# Side-chain edits in a minibinder against Cys-tRNA(Pro)/Cys-tRNA(Cys) deacylase

The target is the Cys-tRNA(Pro)/Cys-tRNA(Cys) deacylase from Coriobacteriales.

Target sequence: MAKKDKVQKTNAMRELDRAGISYEARELEGEEDISRGLGVRMAHEAGEDPDSAFKTLVCVAPSGNHVVCCIPVAQEVDLKKAAAAAGEKSLTLFPWRELEGLTGYVRGGCSPIGMKRQLPTLIDERAQLFERISVSGGRRGLSLMVEPDALLDFLGASYADITRV

Starting minibinder, 65 residues: MNRELKEQMIRAVIRFKAIPLQSGGGERRMDAAAEMARRQGYAEIADRAQRATTEQELEDLYRSL

Predicted starting complex, target first:
Amino acid sequence: MAKKDKVQKTNAMRELDRAGISYEARELEGEEDISRGLGVRMAHEAGEDPDSAFKTLVCVAPSGNHVVCCIPVAQEVDLKKAAAAAGEKSLTLFPWRELEGLTGYVRGGCSPIGMKRQLPTLIDERAQLFERISVSGGRRGLSLMVEPDALLDFLGASYADITRV
Amino acid sequence: MNRELKEQMIRAVIRFKAIPLQSGGGERRMDAAAEMARRQGYAEIADRAQRATTEQELEDLYRSL
Repeated sequence: MAKKDKVQKTNAMRELDRAGISYEARELEGEEDISRGLGVRMAHEAGEDPDSAFKTLVCVAPSGNHVVCCIPVAQEVDLKKAAAAAGEKSLTLFPWRELEGLTGYVRGGCSPIGMKRQLPTLIDERAQLFERISVSGGRRGLSLMVEPDALLDFLGASYADITRV
Repeated sequence: MNRELKEQMIRAVIRFKAIPLQSGGGERRMDAAAEMARRQGYAEIADRAQRATTEQELEDLYRSL
């Protein structure tokens, strides 16, 4: 309460605000990962499973179509399953050097929310295992905790099994 | 903290059965978690979790993970 909102709003936050979607912004002080267990301890203290943190990857098909994949941070995308879920013949990871031009976000700060252009989006079905998941808030060190069904509906996304086992 | 896929899915069945979501939809989430568990070969324990009618049953299942 004493702290005025020090978190500058990103496009992602502004879009959620405009849609009336509840979220909790969390900002790690700096980018220090002093211990490998810090993220796990923070999730435990908040009552959240560390496996509820999701990363955003952009894929591209030979057609030129892009597909956004939101998956748990500890997992890797299964490009074959993702292609099938998106109705594409195949997918490859979109080059990170070109990410900002496509999405408006830099590497390490790519949110599925508020991209310059709405892209077809898949959310790994494991998101449904959690009351809330976190996604990037649109800059490094900023995450947004959101209810996954609300995020799905907002993005017009689909749940699918898209991670490698 | 690393958890096996079995624990993650079954814990979710138990959580959504025991703790109502403020937004609603807890039953759907429970069902989704159980279906994922079934596809991974954990049908028996998923069914037990979905059928549980007492807090003790849920606690016993949770401890068995």

All structures and outcomes here are computed predictions, and none has been tested experimentally.

## The binder helices around target Leu129 and Glu131

The first candidate carries I19K in binder helix 1, and predicted affinity rises over the starting design. Ile19 has no consistent contact with the target, whereas Lys19 just reaches target Gly39, Ala43 and Glu131. These contacts are faint, but a positive side chain plausibly suits the neighborhood of a glutamate better than a hydrocarbon does. This candidate becomes the current lead.

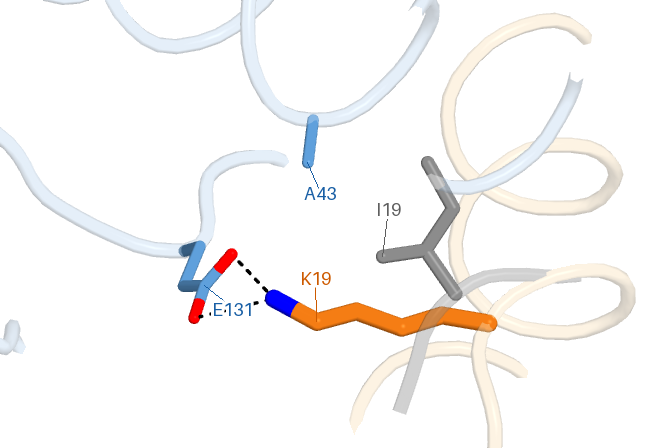
I19K near target Ala43 and Glu131, with the old binder laid onto the new pose, the old side chain gray, the new one orange and target residues blue. Here and below, any dashes link polar atoms that lie close in one sampled model; the text follows the consensus of the predictions, so the two can differ.

I14P, also in helix 1, is predicted to be severely damaging. Ile14 only grazes target Leu38, yet with proline the binder can no longer be placed reliably on the target. Proline lacks the backbone NH that helical hydrogen bonding uses, so a disturbed helix is a likelier cause than the lost contact. Ile14 stays.

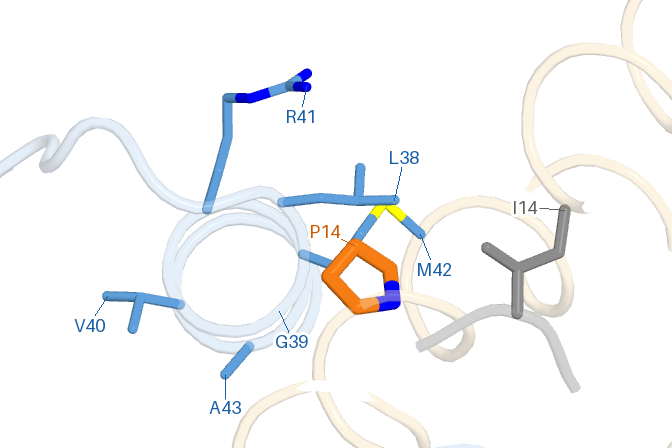
I14P beside target Leu38 through Ala43, with the variant laid onto the earlier pose.

The pair K19H and A33L is strongly disfavored by the calculation. His19 gives up the light contacts of the lysine, while Leu33 in helix 2 rests against target Gln128 and Leu129, where alanine merely brushes Leu129. Elsewhere, binder Arg28 loses its hydrogen bond to target Gln128 and its salt bridge to Asp149, and binder Glu4 comes close to the like-charged target Asp51. The added bulk may unsettle the fit, although the two edits cannot be separated. Neither is kept.

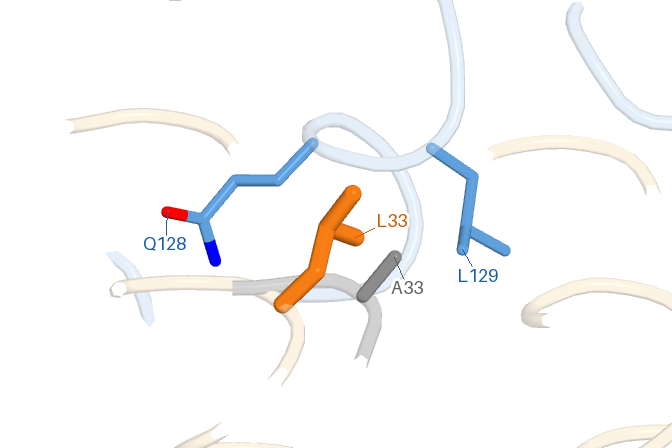
A33L with target Gln128 and Leu129.

Combining M9P in helix 1 with D31R in helix 2 is predicted to be advantageous. Pro9 lies against target Leu129 as methionine does, and neither Asp31 nor Arg31 holds a target contact. Binder Leu5 gains packing with target Gln75 and a backbone hydrogen bond to Arg126, while binder Gln8 and Phe16 lose contact with target Phe130. Proline may be easier to accommodate nearer the start of the helix, and the charge reversal may suit this acidic site from a distance, but neither effect is isolated. Both edits enter the current lead.

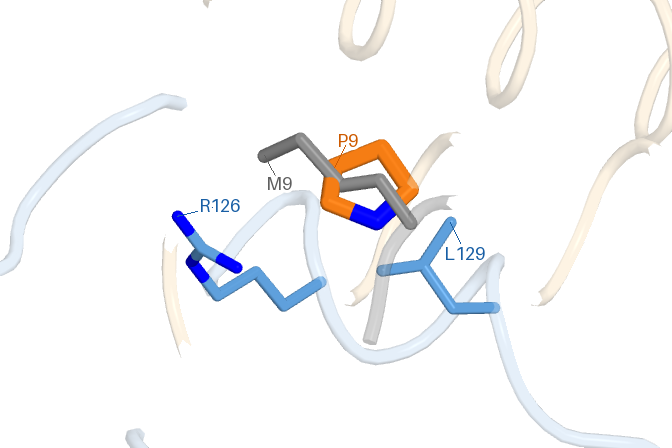
M9P with target Arg126 and Leu129.

## Target Arg126 and the acidic surface facing helix 2

With L5V in helix 1, predicted affinity falls. Val5 preserves the backbone hydrogen bond to target Arg126 but loses leucine's packing against Gln75 and Arg126. The shorter side chain apparently cannot span the gap, and the current lead retains Leu5.

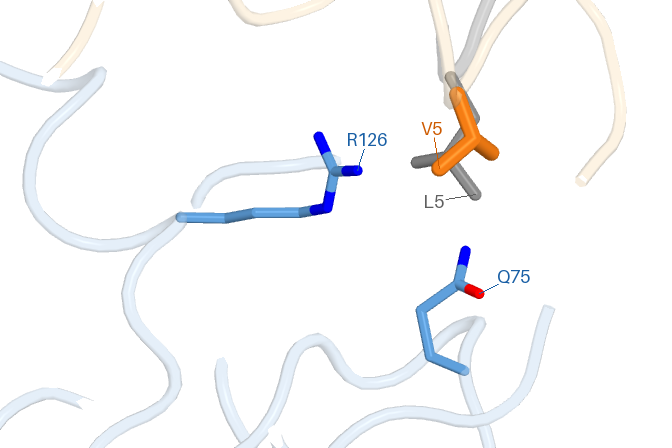
L5V with target Gln75 and Arg126.

The next candidate joins F16D to R29M, and predicted affinity falls sharply. Asp16 loses the phenylalanine's contact with target Leu129. In helix 2, Arg29 forms salt bridges with target Glu147 and Asp149 and hydrogen bonds to the backbone of Gln128 and Phe130; Met29 offers only packing against target Leu129, Phe130 and Glu131. The binder also shifts, and its Met1 and Leu5 lose contacts. Placing charge beside a hydrophobic residue and removing it from an acidic patch could each contribute. Both edits are dropped.

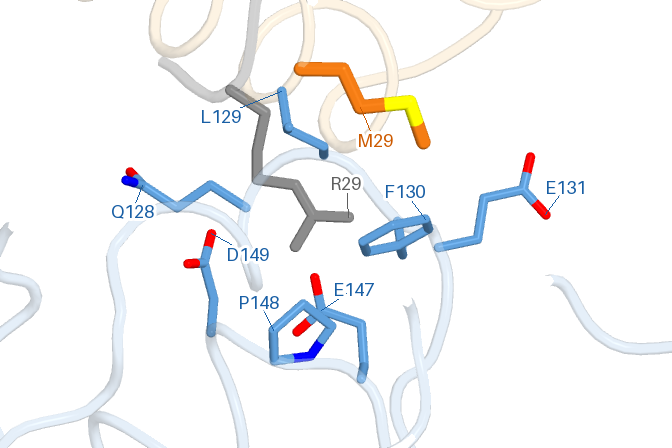
R29M with target Gln128 through Glu131 and Glu147 through Asp149.

L21I together with R29E is predicted to be highly damaging. Ile21 lacks the leucine's contact with target Glu131, and Glu29 trades the arginine's polar network for a glancing contact with target Gln128. A new salt bridge from binder Lys19 to target Glu131 does not compensate, and the pair is discarded. Both replacements of Arg29 are consistent with a need for positive charge near target Glu147 and Asp149, though each comes with a second edit.

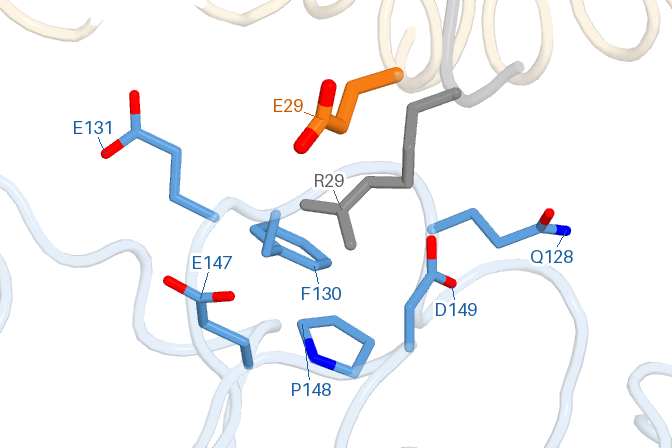
R29E with target residues including Gln128, Glu147 and Asp149.

The calculation favors P20F in helix 1 combined with G26N in the following loop. Position 20 has no stable target contact as either residue, and Asn26 lightly touches target Glu147, which glycine does not. Binder Lys19 now packs and forms a salt bridge with target Glu131, and binder Arg28 gains packing against target Asp149, while binder Leu5, Leu21 and Arg29 each give up some contact. The benefit may therefore be indirect, through repositioning of charged neighbors, and cannot be assigned to either edit. This candidate is the new current lead.

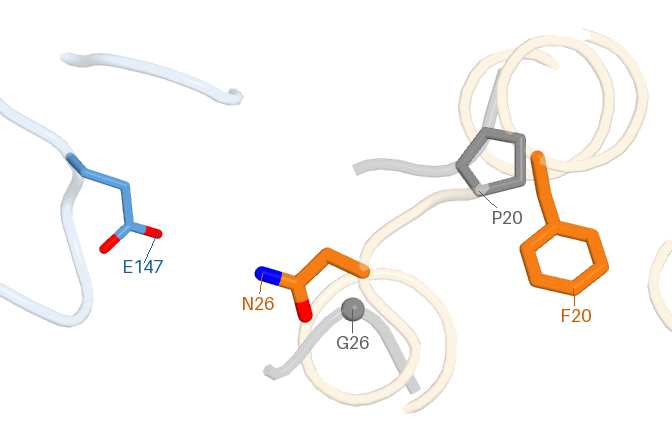
G26N and P20F, with target Glu147.

R28I in helix 2 lowers predicted affinity. Arg28 lies against target Asp149 and forms a salt bridge with it, whereas Ile28 makes no lasting contact. Binder Arg29 takes over the pairing with Asp149 and gains contact with target Gln128, but leaves Glu131. This acidic surface seems better served by both arginines, and Arg28 remains.

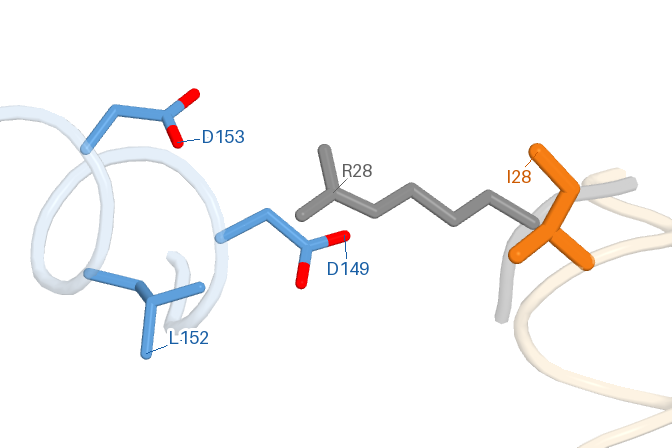
R28I with target Asp149, Leu152 and Asp153.

Farther along helix 2, M36Y is strongly disfavored by the calculation. Tyr36 keeps the methionine's packing against target Glu125 and Leu129 and adds Arg126, which binder Leu5 also packs against again. The contacts do not explain the result; a rigid ring may simply fit less well than flexible methionine. The edit is not adopted.

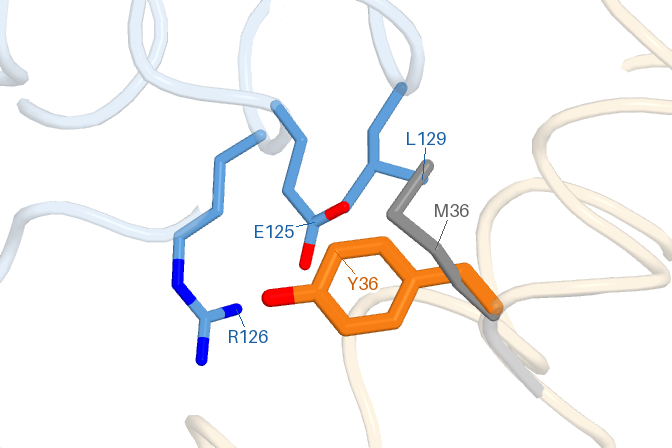
M36Y with target Glu125, Arg126 and Leu129, the old binder laid onto the new pose.

When L5N accompanies R28F, predicted affinity falls steeply. Asn5 retains the backbone hydrogen bond to target Arg126 and adds further hydrogen bonding to it. Phe28, like Ile28, loses the hold on target Asp149, and binder Arg29 again takes up that salt bridge. Binder Lys19 and Arg29 both stop packing against target Glu131. Removing Arg28 probably accounts for part of the drop, but the share due to Asn5 is unknown. The current lead is unchanged.

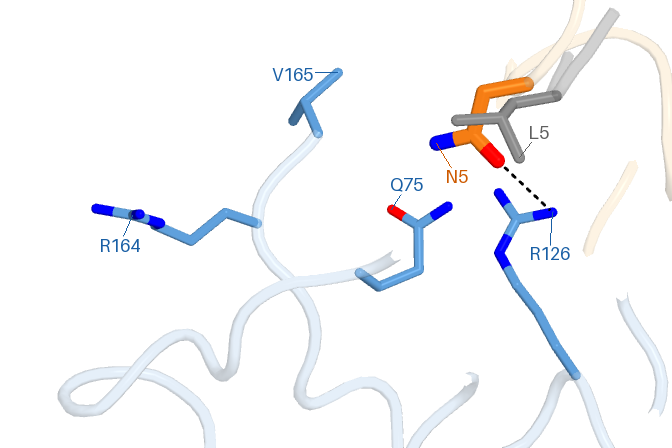
L5N with target Gln75, Arg126, Arg164 and Val165.

## The binder loops and the contact face of helix 1

T54S, in a binder loop, is predicted to be tolerated, with essentially no change. Neither threonine nor serine engages the target, which fits a neutral result for so conservative an exchange. The current lead keeps Thr54.

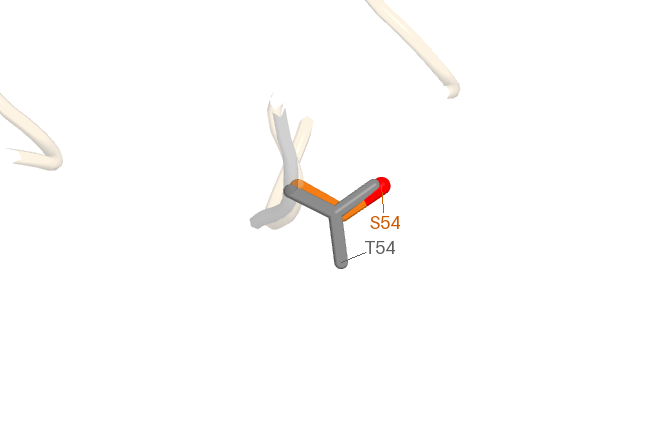
T54S, with no target residue near enough to be drawn.

A12L and R15D together are predicted to be severely damaging. In the current lead, Ala12 sits against target Leu129 and Arg15 donates a hydrogen bond to that residue's backbone. The candidate has no dependable modelled placement, so its contacts cannot be read. Leucine may crowd a close approach, and aspartate cannot replace arginine as a donor. Both edits are set aside.

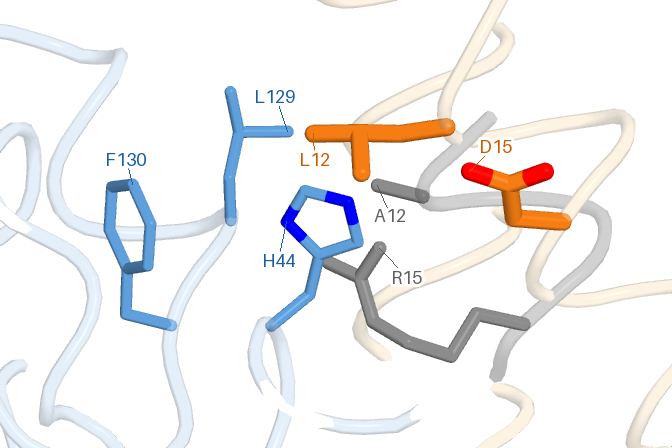
A12L and R15D with target His44, Leu129 and Phe130.

At the binder's N terminus, M1W brings a large fall in predicted affinity. Tryptophan contacts target Val165 as methionine does, but binder Gln8 loses packing against target Leu129 and binder Arg28 against target Asp149, while binder Arg29 gains it with target Gln128. The bulky ring may subtly reseat the binder, although these changes hardly explain so large an effect. Met1 is retained.

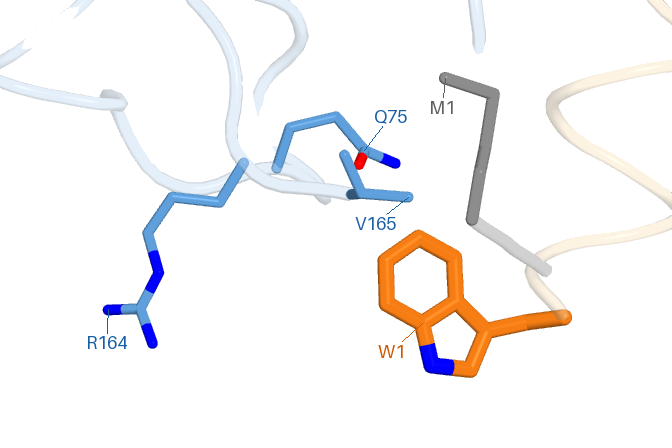
M1W with target Gln75, Arg164 and Val165, the old binder laid onto the new pose.

The calculation strongly disfavors P9F paired with R39K. Each position keeps its partner: Phe9 meets target Leu129, and Lys39 in helix 2 forms a salt bridge with target Glu125. However, binder Leu5 and Gln8 lose their hydrogen bonds to target Arg126, and binder Arg28 no longer packs against target Asp149. A large ring at position 9 could push the start of helix 1 away, though the shorter reach of lysine may also matter. Neither edit is carried forward.

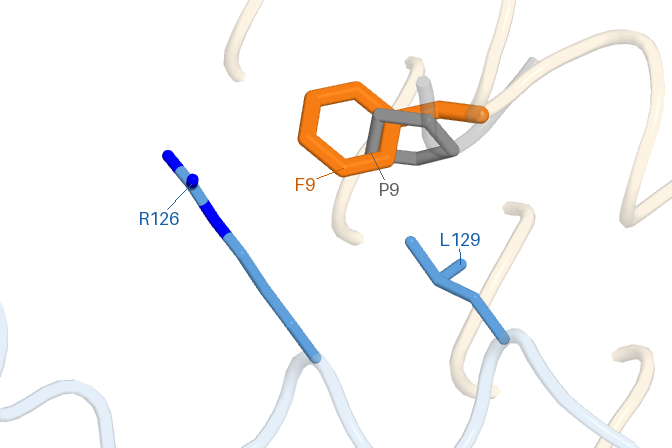
P9F with target Arg126 and Leu129.

Q8R in helix 1 is predicted to be highly damaging. Gln8 hydrogen bonds to target Asp51 and Arg126 and lies against Leu129. Arg8 packs and forms a salt bridge with Asp51 but loses the other partners, and the backbone hydrogen bond from binder Leu5 to target Arg126 disappears. A neutral amide, able to both donate and accept, probably suits a site between opposite charges better than arginine does. Gln8 stays.

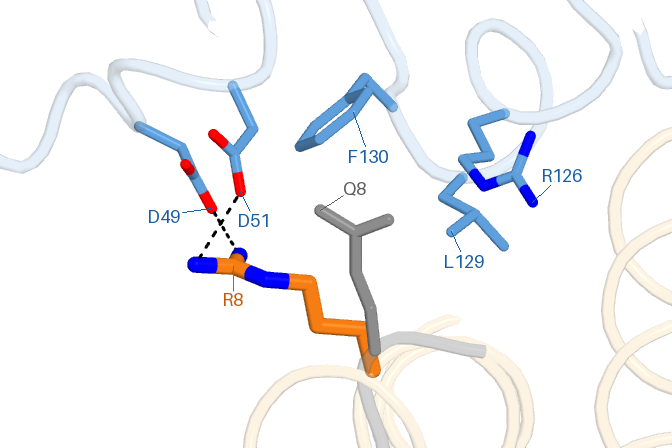
Q8R with target residues including Asp51, Arg126 and Leu129.

With P9N and K19Q, predicted affinity falls sharply. Pro9 contacts target Leu129 and Lys19 pairs with target Glu131 in the current lead, but the edited binder finds no reliable position on the target. Glutamine cannot form that salt bridge, and polar asparagine may be a poor neighbor for leucine. Either could contribute, and both edits are rejected.

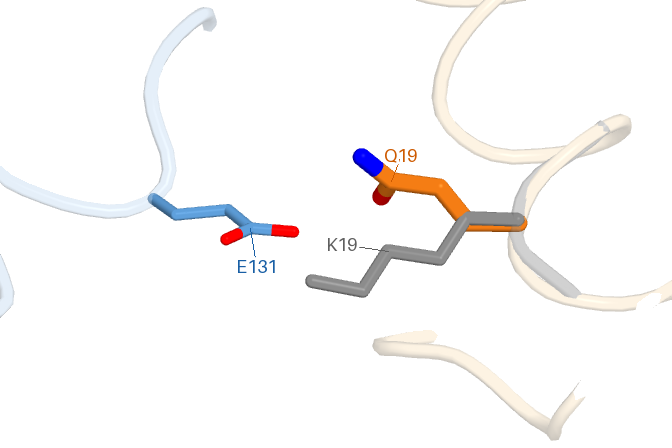
K19Q beside target Glu131, with the variant laid onto the earlier pose.

## The whole interface

The best design overall carries M9P, I19K, P20F, G26N and D31R. The calculation favors it strongly over the starting design and models its interface with confidence.

Final sequence: MNRELKEQPIRAVIRFKAKFLQSGGNERRMRAAAEMARRQGYAEIADRAQRATTEQELEDLYRSL

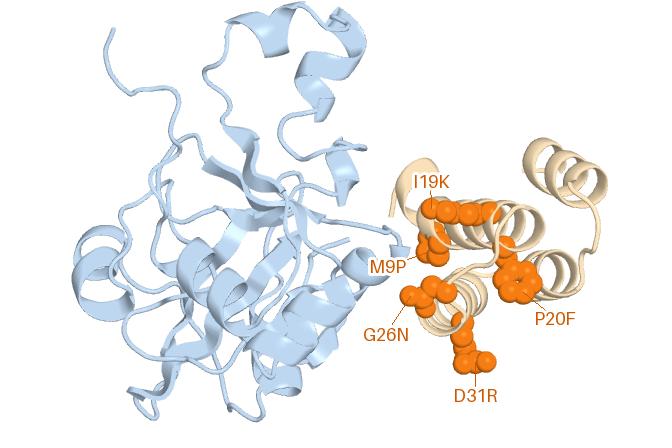
The final complex, with the target pale blue, the binder pale orange and side chains that differ from the start as orange spheres.

The predictions favor a binder that fits closely around target Leu129, using Gln8, Pro9, Ala12, Phe16 and Met36, with Arg15 bonding to the target backbone. Compact side chains at binder positions 9 and 12 and a hydrophobic one at 16 appear suitable, although that evidence comes from paired edits. Single edits favor methionine over a large aromatic at positions 1 and 36, leucine over valine at 5, and glutamine over arginine at 8, between target Asp51 and Arg126.

Around this center, the predictions favor long, positive side chains facing the target's acids: binder Lys19 with Glu131, Arg28 with Asp149, Arg29 with Glu147 and Arg39 with Glu125. Support is most direct at positions 19 and 28. The predictions disfavor removing the charges at 19, 28 or 29 in every candidate that does so, as well as placing proline at position 14 or adding bulk near target Leu129, even where the larger side chain gains contacts.